Target: DUF5615 domain-containing protein, a bacterial protein whose sequence here may be only one domain of it.

Target sequence: MTESPLFIRLYLDEDVSVFVAQLLRPHGFEVLTTREAKNLGCSDVAQVQFAAAHQHTILTHNRCDYERLHEAALIEQRLHSGILIASRRASDFELARRIMTVLNMFTADEMINQLFYI

Starting binder, a 91-residue minibinder: VRIPSKDSINRRKRERLRDLLSKLKEKAQSGDASPEDVIRFFLIFISFFKESDDKSFRSEILELFKRFAEFIGEEFGEDVEDFFDLFLRAR

Predicted starting complex, target first:
């Protein structure tokens, strides 16, 4: 098994504003966007598989689809590196603040197979 | 008990830092620690230090930071330790 990172690596689903990445990176967070990964237009399954393969916690606004993918992974005993479901109602600044709280209080290993709402 | 106290929140943050330092030492002993891990721990420490003005809490986590700096100096050399020392003087 490949070594797990100590700290959370974040992968932003395409429905999350890229400005969130711009807010996080100056604080030293490792953030990858769907555009940078060249995964625009890929299915939610492909996004979860990509994030899991690269040991990234995925951040998305798409609650229903990712809840199903989370449950499917548990049933099939597949690992993922964590899913964060973010409200669309928060501004990008407030969302970035909520993200930073999670990233400072949880390690990457603590996110394995977890789904959190922020 | 009605409201989470500042002491309860600060205790959680102190214990988090202690746990992170232990995990970082474990990674270093297995040869898996990276400069990014060191920087990430430092930034978490800064965040917790800035978020509280409680002198006792700040003193407690400064002691953890001193142990971190000593550990990093032993594993990575004094240049990293000097960088962190400069930050402490600036604050």
């Amino acid at each position: 098994m490949t070594e797990s990172p100590l700290f959370i690596r974040l992968y932003l689903d395409e429905d999350v504003s890229v400005f969130v990445a711009q807010l996080l990176r100056p604080h030293g967070f490792e953030v990858l966007t769907t555009r940078e990964a060249k995964n625009l237009g890929c299915s939610d399954v492909a996004q979860v598989q990509f994030a899991a393969a690269h040991q990234h916690t995925i951040l998305t606004h798409n609650r229903c689809d990712y809840e199903r993918l989370h449950e499917a992974a548990l049933i099939e005993q597949r690992l993922h590196s964590g899913i964060l479901i973010a409200s669309r109602r928060a501004s990008d600044f407030e969302l970035a603040r909520r993200i930073m709280t999670v990233l400072n209080m949880f390690t990457a290993d603590e996110m394995i197979n977890q789904l959190f709402y922020i | 008990v009605r409201i989470p106290s500042k002491d309860s929140i600060n205790r959680r943050k102190r214990e988090r830092l202690r746990d992170l330092l232990s995990k970082l030492k474990e990674k270093a002993q297995s040869g898996d620690a990276s400069p990014e891990d060191v920087i990430r721990f430092f930034l978490i420490f800064i965040s917790f230090f800035k978020e509280s003005d409680d002198k006792s809490f700040r003193s407690e986590i400064l002691e953890l930071f001193k142990r971190f700096a000593e550990f990093i100096g032993e594993e990575f050399g004094e240049d990293v330790e000097d960088f962190f020392d400069l930050f402490l003087r600036a604050r």

Every structure and every binding outcome described here is a computed prediction, and nothing has been measured.

What happens if Arg40, in the binder's helix 2, becomes a threonine? The edit is R40T, which swaps a long, positively charged side chain for a short, neutral one.

Result: The mutant underperforms the incumbent, here the starting design, in silico. In the incumbent, Arg40 lies against target Phe7 and Phe29 and hydrogen-bonds to target Asn104. The mutant's predicted pose is too uncertain to show what Thr40 does instead. A likely reason for the drop is size: threonine is too short to replace all of those contacts at once. The incumbent stays.

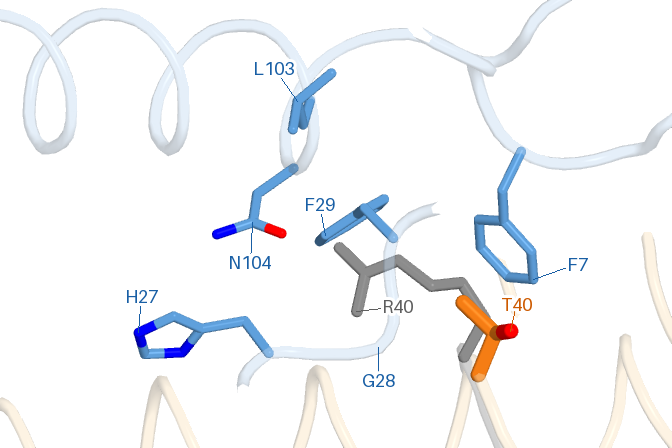
R40T, with the old side chain in gray, the new one in orange and target residues, including Phe7, Phe29 and Asn104, in blue. The close-ups each come from a single predicted structure, whose polar contacts are dashed; only those that persist from model to model count as bonds in the text.

Can three polar or charged replacements work together? This mutant carries R16Q in helix 1, plus L43T and S47K in helix 2.

Result: The predicted effect is negative, and the incumbent stays. Arg16 has the most to lose: its side chain hydrogen-bonds to the backbone of target Met105, it rests on Met105 itself, and it forms a salt bridge with target Glu110. Leu43 only grazes target His27 and Gly28, and Ser47 only grazes Asn104. No dependable pose emerges for the new residues. Glutamine is polar but uncharged, so losing the salt bridge probably contributes, though the three edits cannot be separated here.

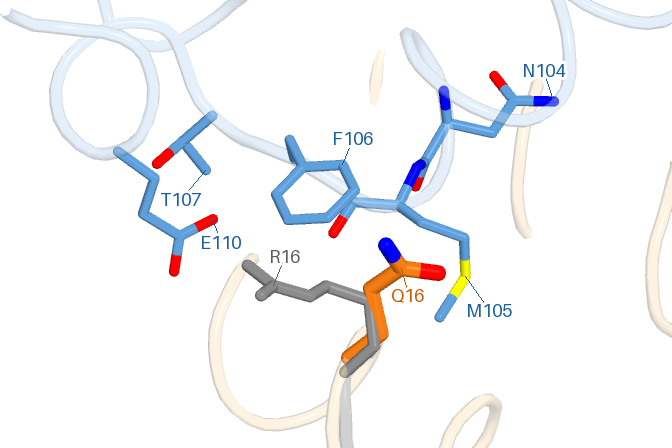
R16Q, laid onto the earlier design's pose, near target Met105 and Glu110.

What if position 16 takes a still shorter polar residue, along with two other changes? The edits are R16N and K27P in helix 1, and L43F in helix 2.

Result: This mutant also underperforms in silico, and the incumbent is kept. Arg16 brings the Met105 and Glu110 contacts already described, Lys27 packs against target Leu6, and Leu43 makes only slight contact with His27 and Gly28. The model is not sure enough of the mutant's pose to show what replaces them. Two positive charges disappear, which probably suits a site containing Glu110 poorly. Proline is also a known helix breaker, so K27P may disturb helix 1 itself. The share owed to each edit is unknown.

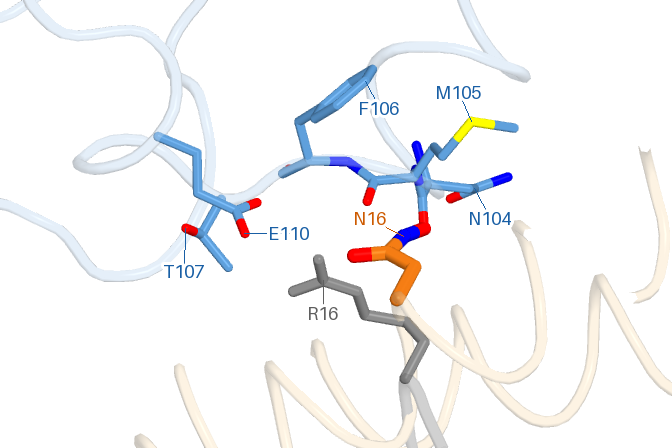
R16N, near target Met105 and Glu110.

Does a greasy residue do better at position 16? Here R16V is the only edit, placing a small hydrophobic side chain in helix 1.

Result: No, the mutant underperforms the incumbent, which remains in place. Because nothing else changes, the predicted loss belongs to this edit. Arginine's hydrogen bond to the Met105 backbone and its salt bridge with Glu110 both need a polar or charged group, and valine has neither. That is the probable reason, although the uncertain pose leaves Val16's own contacts unknown.

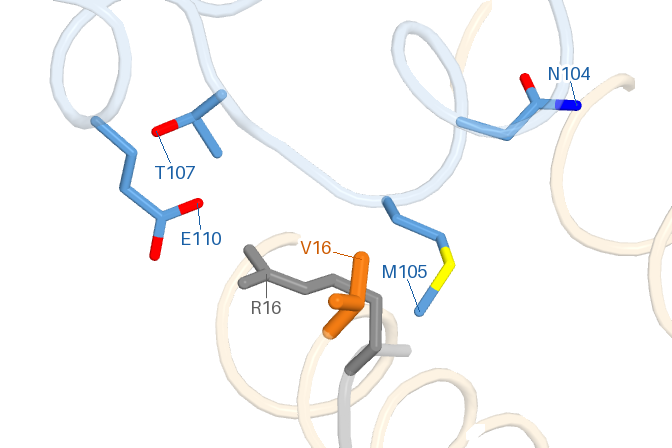
R16V, with target Asn104, Met105, Thr107 and Glu110.

Leu43 sits in helix 2. What does a negative charge do there, as the single edit L43E?

Result: The predicted effect is negative, and the incumbent holds. Leu43 touches target His27 and Gly28 only lightly, so little direct contact is at stake. The mutant's pose is unreliable, and the old contacts alone hardly account for the result. One possibility is that a charged side chain is less comfortable than leucine in these surroundings.

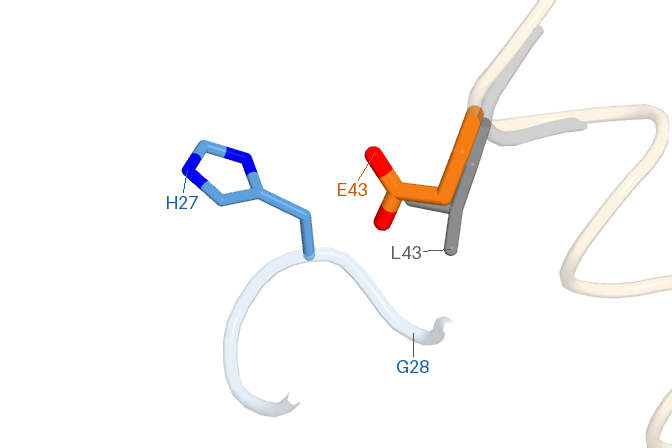
L43E, beside target His27 and Gly28.

Can an edit at the very end of the chain matter? R91T changes the binder's last residue, in a loop, from a charged side chain to a small neutral one.

Result: The mutant outperforms the incumbent in silico and becomes the new incumbent, so Thr91 is carried forward. Neither Arg91 nor Thr91 keeps a steady contact with the target. The contacts therefore do not explain the gain.

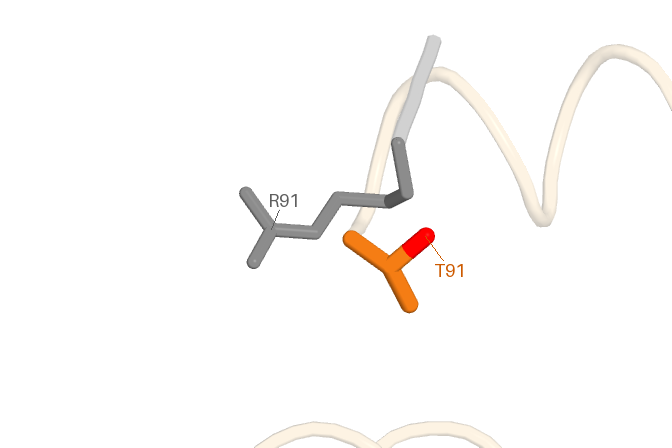
R91T, with the old binder laid onto the new pose and no target residue close enough to be drawn.

What if three neighbouring helix 2 positions change character together? The edits are D37R, which reverses a charge, R40F, which trades charge for an aromatic ring, and F41T, which removes a ring.

Result: The mutant underperforms by a wide margin, and the incumbent stays. Before the edits, Arg40 packs on Phe7 and Phe29 and hydrogen-bonds to Asn104, while Asp37 lightly touches target Leu6 and Phe7, and Phe41 lightly touches Phe7. The new arrangement cannot be read with confidence. Phenylalanine could still offer a surface to the target's aromatic rings, but its side chain cannot hydrogen-bond to Asn104, which may be part of the problem. The three effects remain tangled.

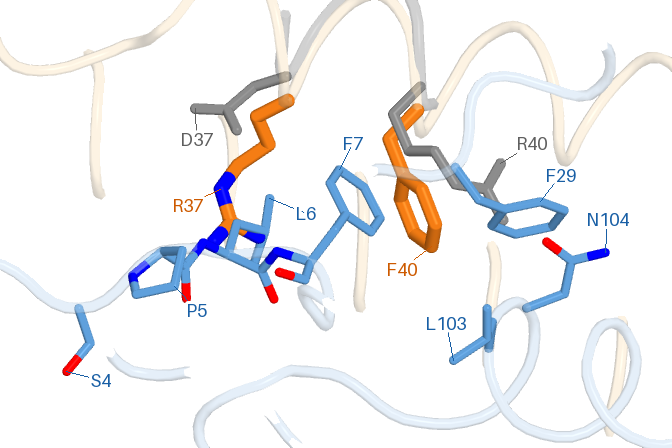
R40F and D37R, laid onto the earlier design's pose, near target residues including Leu6, Phe7, Phe29 and Asn104.

What do two conservative edits do? L20I in helix 1 keeps a hydrophobic side chain but changes its shape, and D37E in helix 2 keeps the negative charge on a longer one.

Result: The mutant outperforms the incumbent by a large margin in silico, and both edits are carried forward. Leu20 packs on Phe7, whereas Ile20 packs on Phe7 and target Thr107. Asp37 makes only light contact, whereas the side chain of Glu37 hydrogen-bonds to the Leu6 backbone and packs on Leu6 and Phe7. Elsewhere, Leu24 now packs on Leu6 and Lys27 hydrogen-bonds to the backbone of target Ser4, while Ser47 loses a hydrogen bond to Asn104. Glutamate's extra length plausibly helps it reach the target, but the gain belongs to the pair.

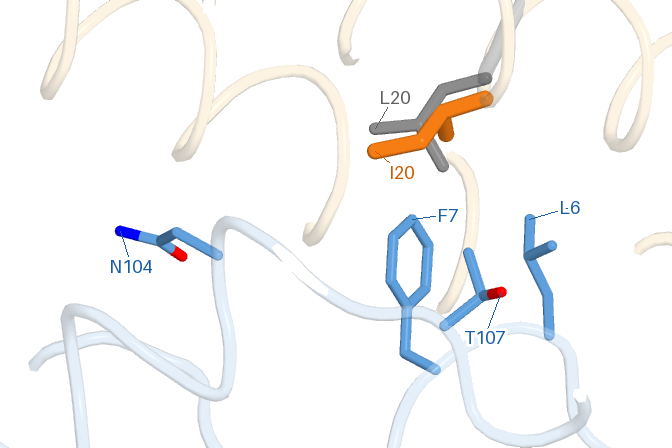
L20I, near target Leu6, Phe7, Asn104 and Thr107.

Would a greasier face on helix 1 help? This mutant has R16L and K23I there, plus L43A in helix 2.

Result: It underperforms the incumbent by a wide margin, and nothing is carried forward. Arg16 has its Met105 contacts and its Glu110 salt bridge. Lys23 packs on Leu6, hydrogen-bonds to Thr107 and forms salt bridges with target Asp109 and Glu110. Leu43 adds only a light touch on His27 and Gly28. With no trustworthy pose, the new contacts are unknown. Two positive charges facing acidic target residues are gone, a probable cause, but the edits are not tested apart.

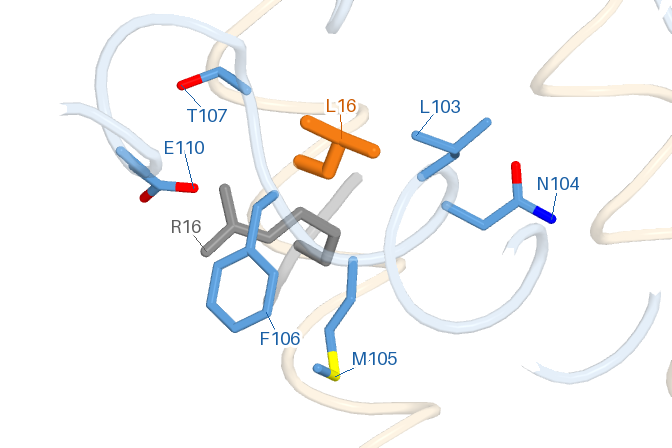
R16L, near target residues including Met105 and Glu110.

What if position 23 keeps its positive charge? K23R in helix 1 does so, but it arrives with L43E and I44A in helix 2.

Result: The predicted effect is strongly negative, and the incumbent stays. Lys23 has the Leu6, Thr107, Asp109 and Glu110 contacts just described, and Ile44 packs on Phe7 and Asn104. The pose is again unclear. Arginine could in principle still pair with the acidic residues, so the other edits may carry much of the loss: L43E is unfavourable alone in the starting design, and alanine offers far less surface than isoleucine.

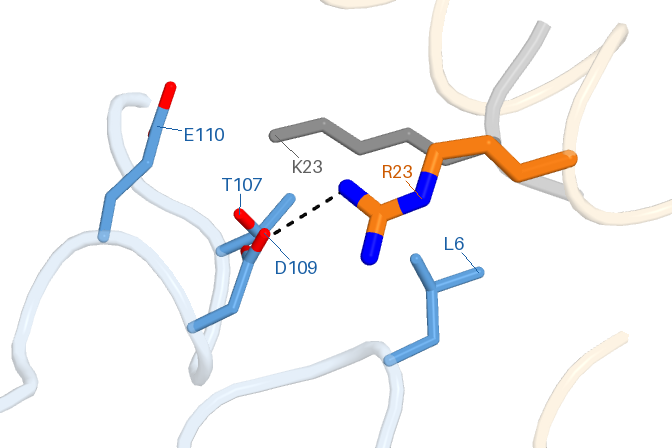
K23R, near target Leu6, Thr107, Asp109 and Glu110.

How does the site respond to K13G in helix 1 together with F41Y and I44H in helix 2? The first removes a side chain, and the other two add polarity.

Result: The mutant falls far short of the incumbent in silico, and the incumbent is kept. Phe41 packs on Phe7, Ile44 packs on Phe7 and Asn104, and Lys13 only brushes Met105. What the new residues touch cannot be stated confidently. Added polarity beside the hydrophobic Phe7 is one plausible cost. Glycine also tends to loosen helices, so no single edit can be blamed.

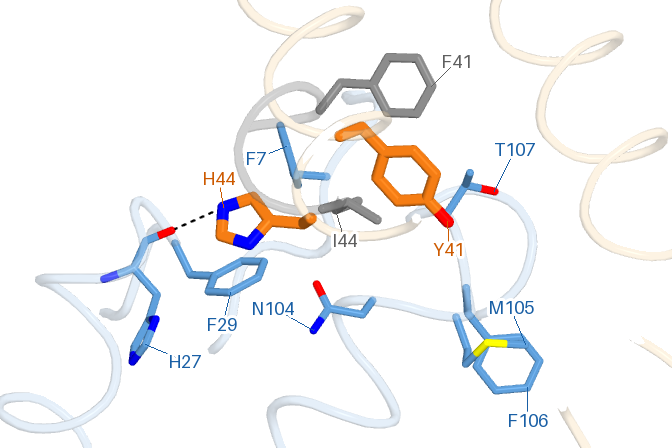
F41Y and I44H, near target residues including Phe7, Asn104 and Met105.

Can helix 1 do without two of its lysines? The edits are K13L and K23S.

Result: The predicted effect is negative and large, so the incumbent remains. Lys13 makes only slight contact with Met105, but Lys23 joins packing on Leu6, a hydrogen bond to Thr107 and salt bridges with Asp109 and Glu110. The mutant gives no reliable pose. Serine is short and uncharged, so it cannot form those salt bridges, which probably matters, though K13L may add to the loss.

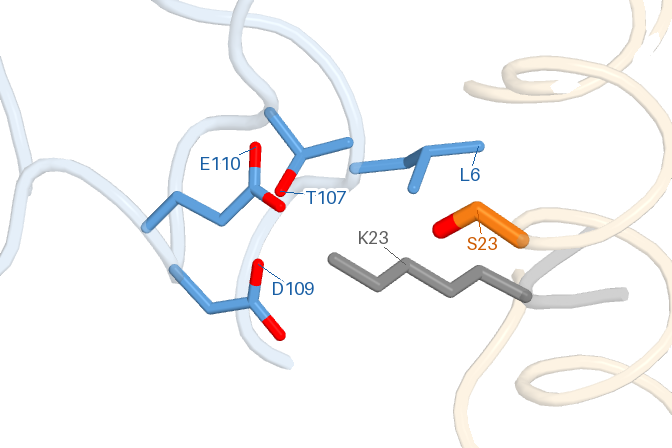
K23S, near target Leu6, Thr107, Asp109 and Glu110.

Is helix 2 better with purely aliphatic side chains? This mutant combines R40L, F41L and L43V.

Result: It underperforms by a wide margin, and the incumbent stays. Arg40 packs on Phe7 and Phe29 and hydrogen-bonds to Asn104, Phe41 packs on Phe7, and Leu43 lightly touches His27 and Gly28. No new contact can be assigned with confidence. Leucine at position 40 cannot make a side-chain hydrogen bond, and leucine at 41 gives up an aromatic ring next to Phe7. Either loss could contribute.

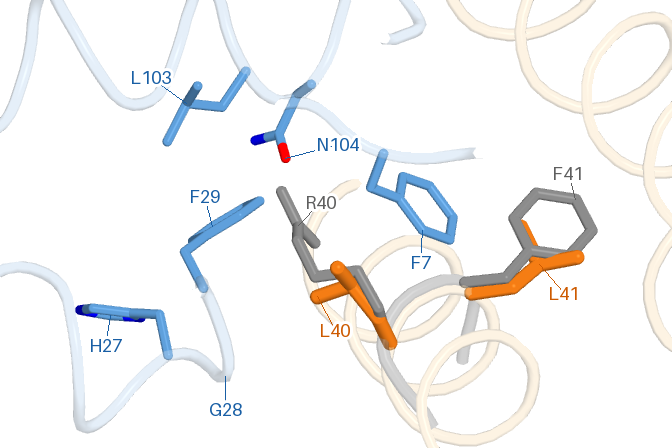
R40L and F41L, near target residues including Phe7, Phe29 and Asn104.

Does it matter which positive residue sits at position 27 in helix 1? K27R is tested alone.

Result: Hardly, since the mutant performs about the same as the incumbent, which keeps its place. Lys27 hydrogen-bonds through its side chain to the Ser4 backbone and packs on target Pro5 and Leu6. Arg27 keeps that hydrogen bond and the packing on Leu6, but not the packing on Pro5. Both side chains are long and positively charged, which probably explains the near tie.

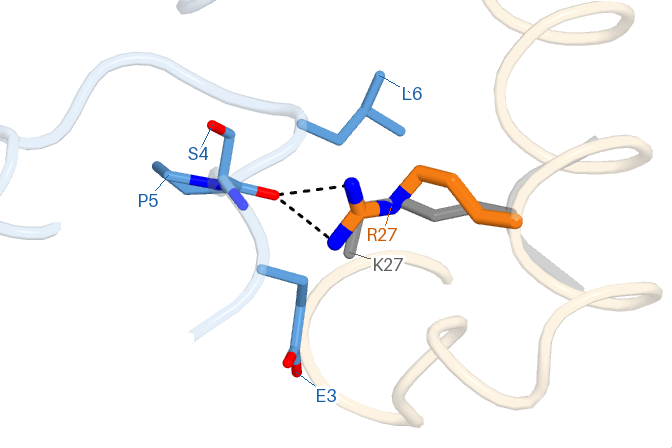
K27R, near target Glu3, Ser4, Pro5 and Leu6.

What if position 16 changes but stays positively charged? The edits are R16K and R12L in helix 1, and V1L in the loop at the start of the chain.

Result: The mutant outperforms the incumbent in silico, and all three edits are carried forward. Lys16 still packs on Met105 and keeps the salt bridge with Glu110, though it gives up the hydrogen bond to the Met105 backbone. Residue 12 only grazes Met105 before and after, and residue 1 has no steady target contact in either design. Lys13, which is unedited, now packs on Met105. Retaining the charge near Glu110 probably makes R16K tolerable, but the source of the gain cannot be pinned to one edit.

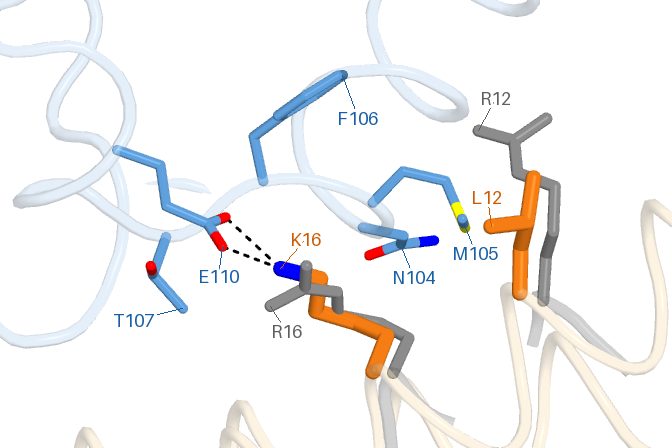
R16K and R12L, near target residues including Met105 and Glu110.

Does K27R behave differently in company? Here it joins E36Y in helix 2 and A90I in helix 4.

Result: The mutant roughly matches the incumbent, so the incumbent stays. Arg27 again keeps the hydrogen bond to the Ser4 backbone and the packing on Leu6. Tyr36 gains a hydrogen bond to the Gly28 backbone where Glu36 has no steady contact, and residue 90 has none either way. Meanwhile Glu37 loses its hydrogen bond to the Leu6 backbone, and Phe41 no longer packs on Phe7. Those gains and losses may simply offset each other.

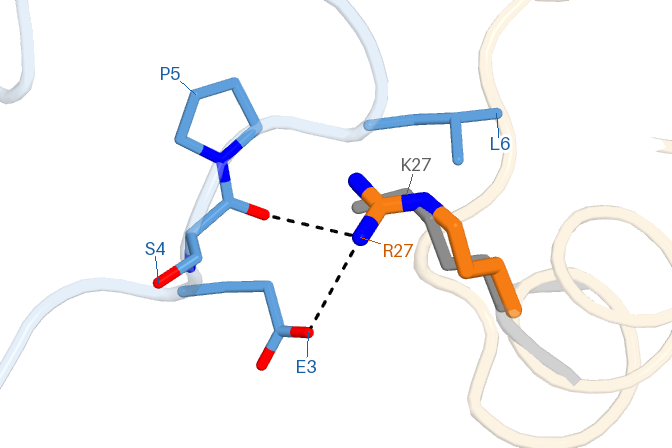
K27R, near target Glu3, Ser4, Pro5 and Leu6.

Is the charge at position 37 needed, or only the length? E37Q in helix 2 keeps the length and removes the charge, and K13M in helix 1 comes with it.

Result: The mutant underperforms the incumbent by a large margin, and the incumbent is retained. Glu37 hydrogen-bonds to the Leu6 backbone and packs on Leu6 and Phe7, while Gln37 packs only on Phe7. Met13 still packs on Met105, as Lys13 does. Leu12 gains packing on Met105, but Phe41 loses its packing on Phe7. The weakened hold on Leu6 and Phe7 is a plausible cause, though lost charge at either position may also count.

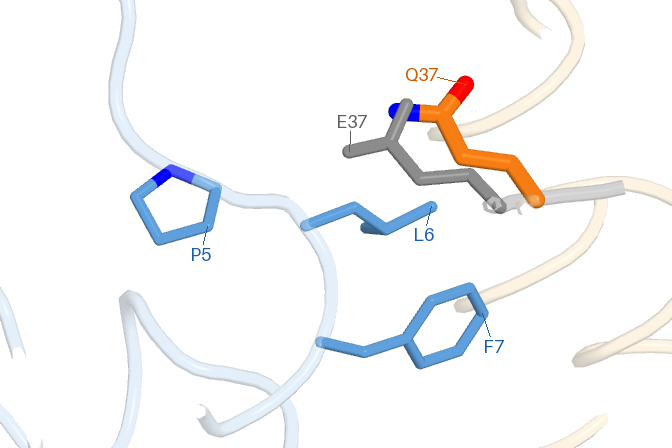
E37Q, near target Pro5, Leu6 and Phe7.

What remains if position 27 loses nearly all of its side chain? The single edit is K27A in helix 1.

Result: The mutant underperforms in silico, and the incumbent stays. Lys27 has its hydrogen bond to the Ser4 backbone and its packing on Leu6, whereas Ala27 has no steady target contact. Alanine is small and nonpolar, so it probably cannot reach or replace either interaction. With no other edit present, the predicted loss can be assigned to this position.

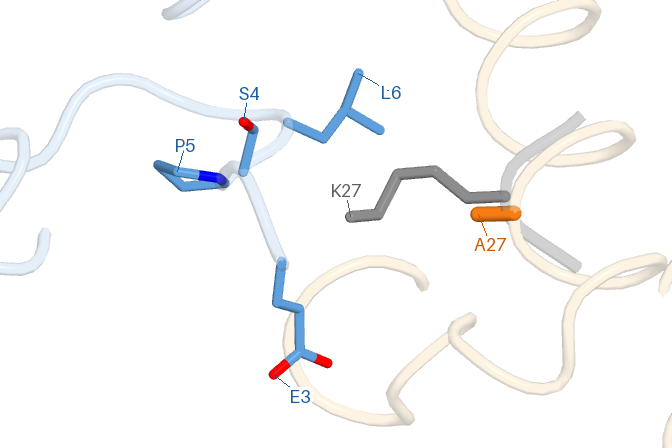
K27A, near target Glu3, Ser4, Pro5 and Leu6.

Which design is the overall best? It is the mutant that introduces V1L, R12L and R16K on top of R91T, L20I and D37E, and it far outperforms the starting design in silico.

Best design: LRIPSKDSINRLKREKLRDILSKLKEKAQSGDASPEEVIRFFLIFISFFKESDDKSFRSEILELFKRFAEFIGEEFGEDVEDFFDLFLRAT

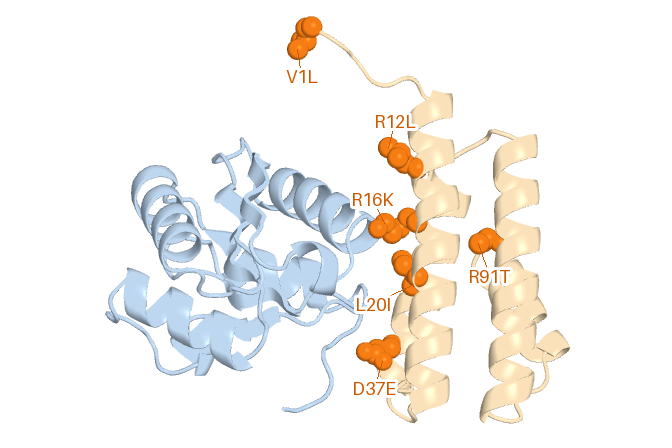
The whole final complex, with the target in pale blue, the binder in pale orange and the side chains that differ from the start as orange spheres.

What does this target want from a binder, as far as the predictions show? They favor two helices that share the work. On helix 1, position 16 wants a long, positive side chain near Glu110 and Met105: valine alone is unfavourable, and the mutants with glutamine, asparagine or leucine also lose, while lysine appears in a winning set. Position 27 likewise favors lysine or arginine, which reach the Ser4 backbone and Leu6, over alanine. Lysine at 23 looks valuable beside Leu6, Thr107 and Asp109, but every test there comes with other edits. Isoleucine at 20 suits Phe7 and Thr107 in the best design, though its own share of the gain is unknown.

On helix 2, arginine at 40 is the best supported choice, combining contact with Phe7 and Phe29 and hydrogen bonding around Asn104. Glutamate at 37, phenylalanine at 41 and isoleucine at 44 fit the hydrophobic patch around Leu6 and Phe7, but the evidence for each comes from combined edits. Leucine at 43 is worth keeping, since glutamate alone is unfavourable there, even though its contacts are slight.

The predictions advise against trimming the long side chains at 27 and 40, or removing the positive charge at 16. They also urge caution about changing several contact positions at once, which often goes badly and hides the cause. Finally, the gain from R91T is a reminder that contacts do not explain everything.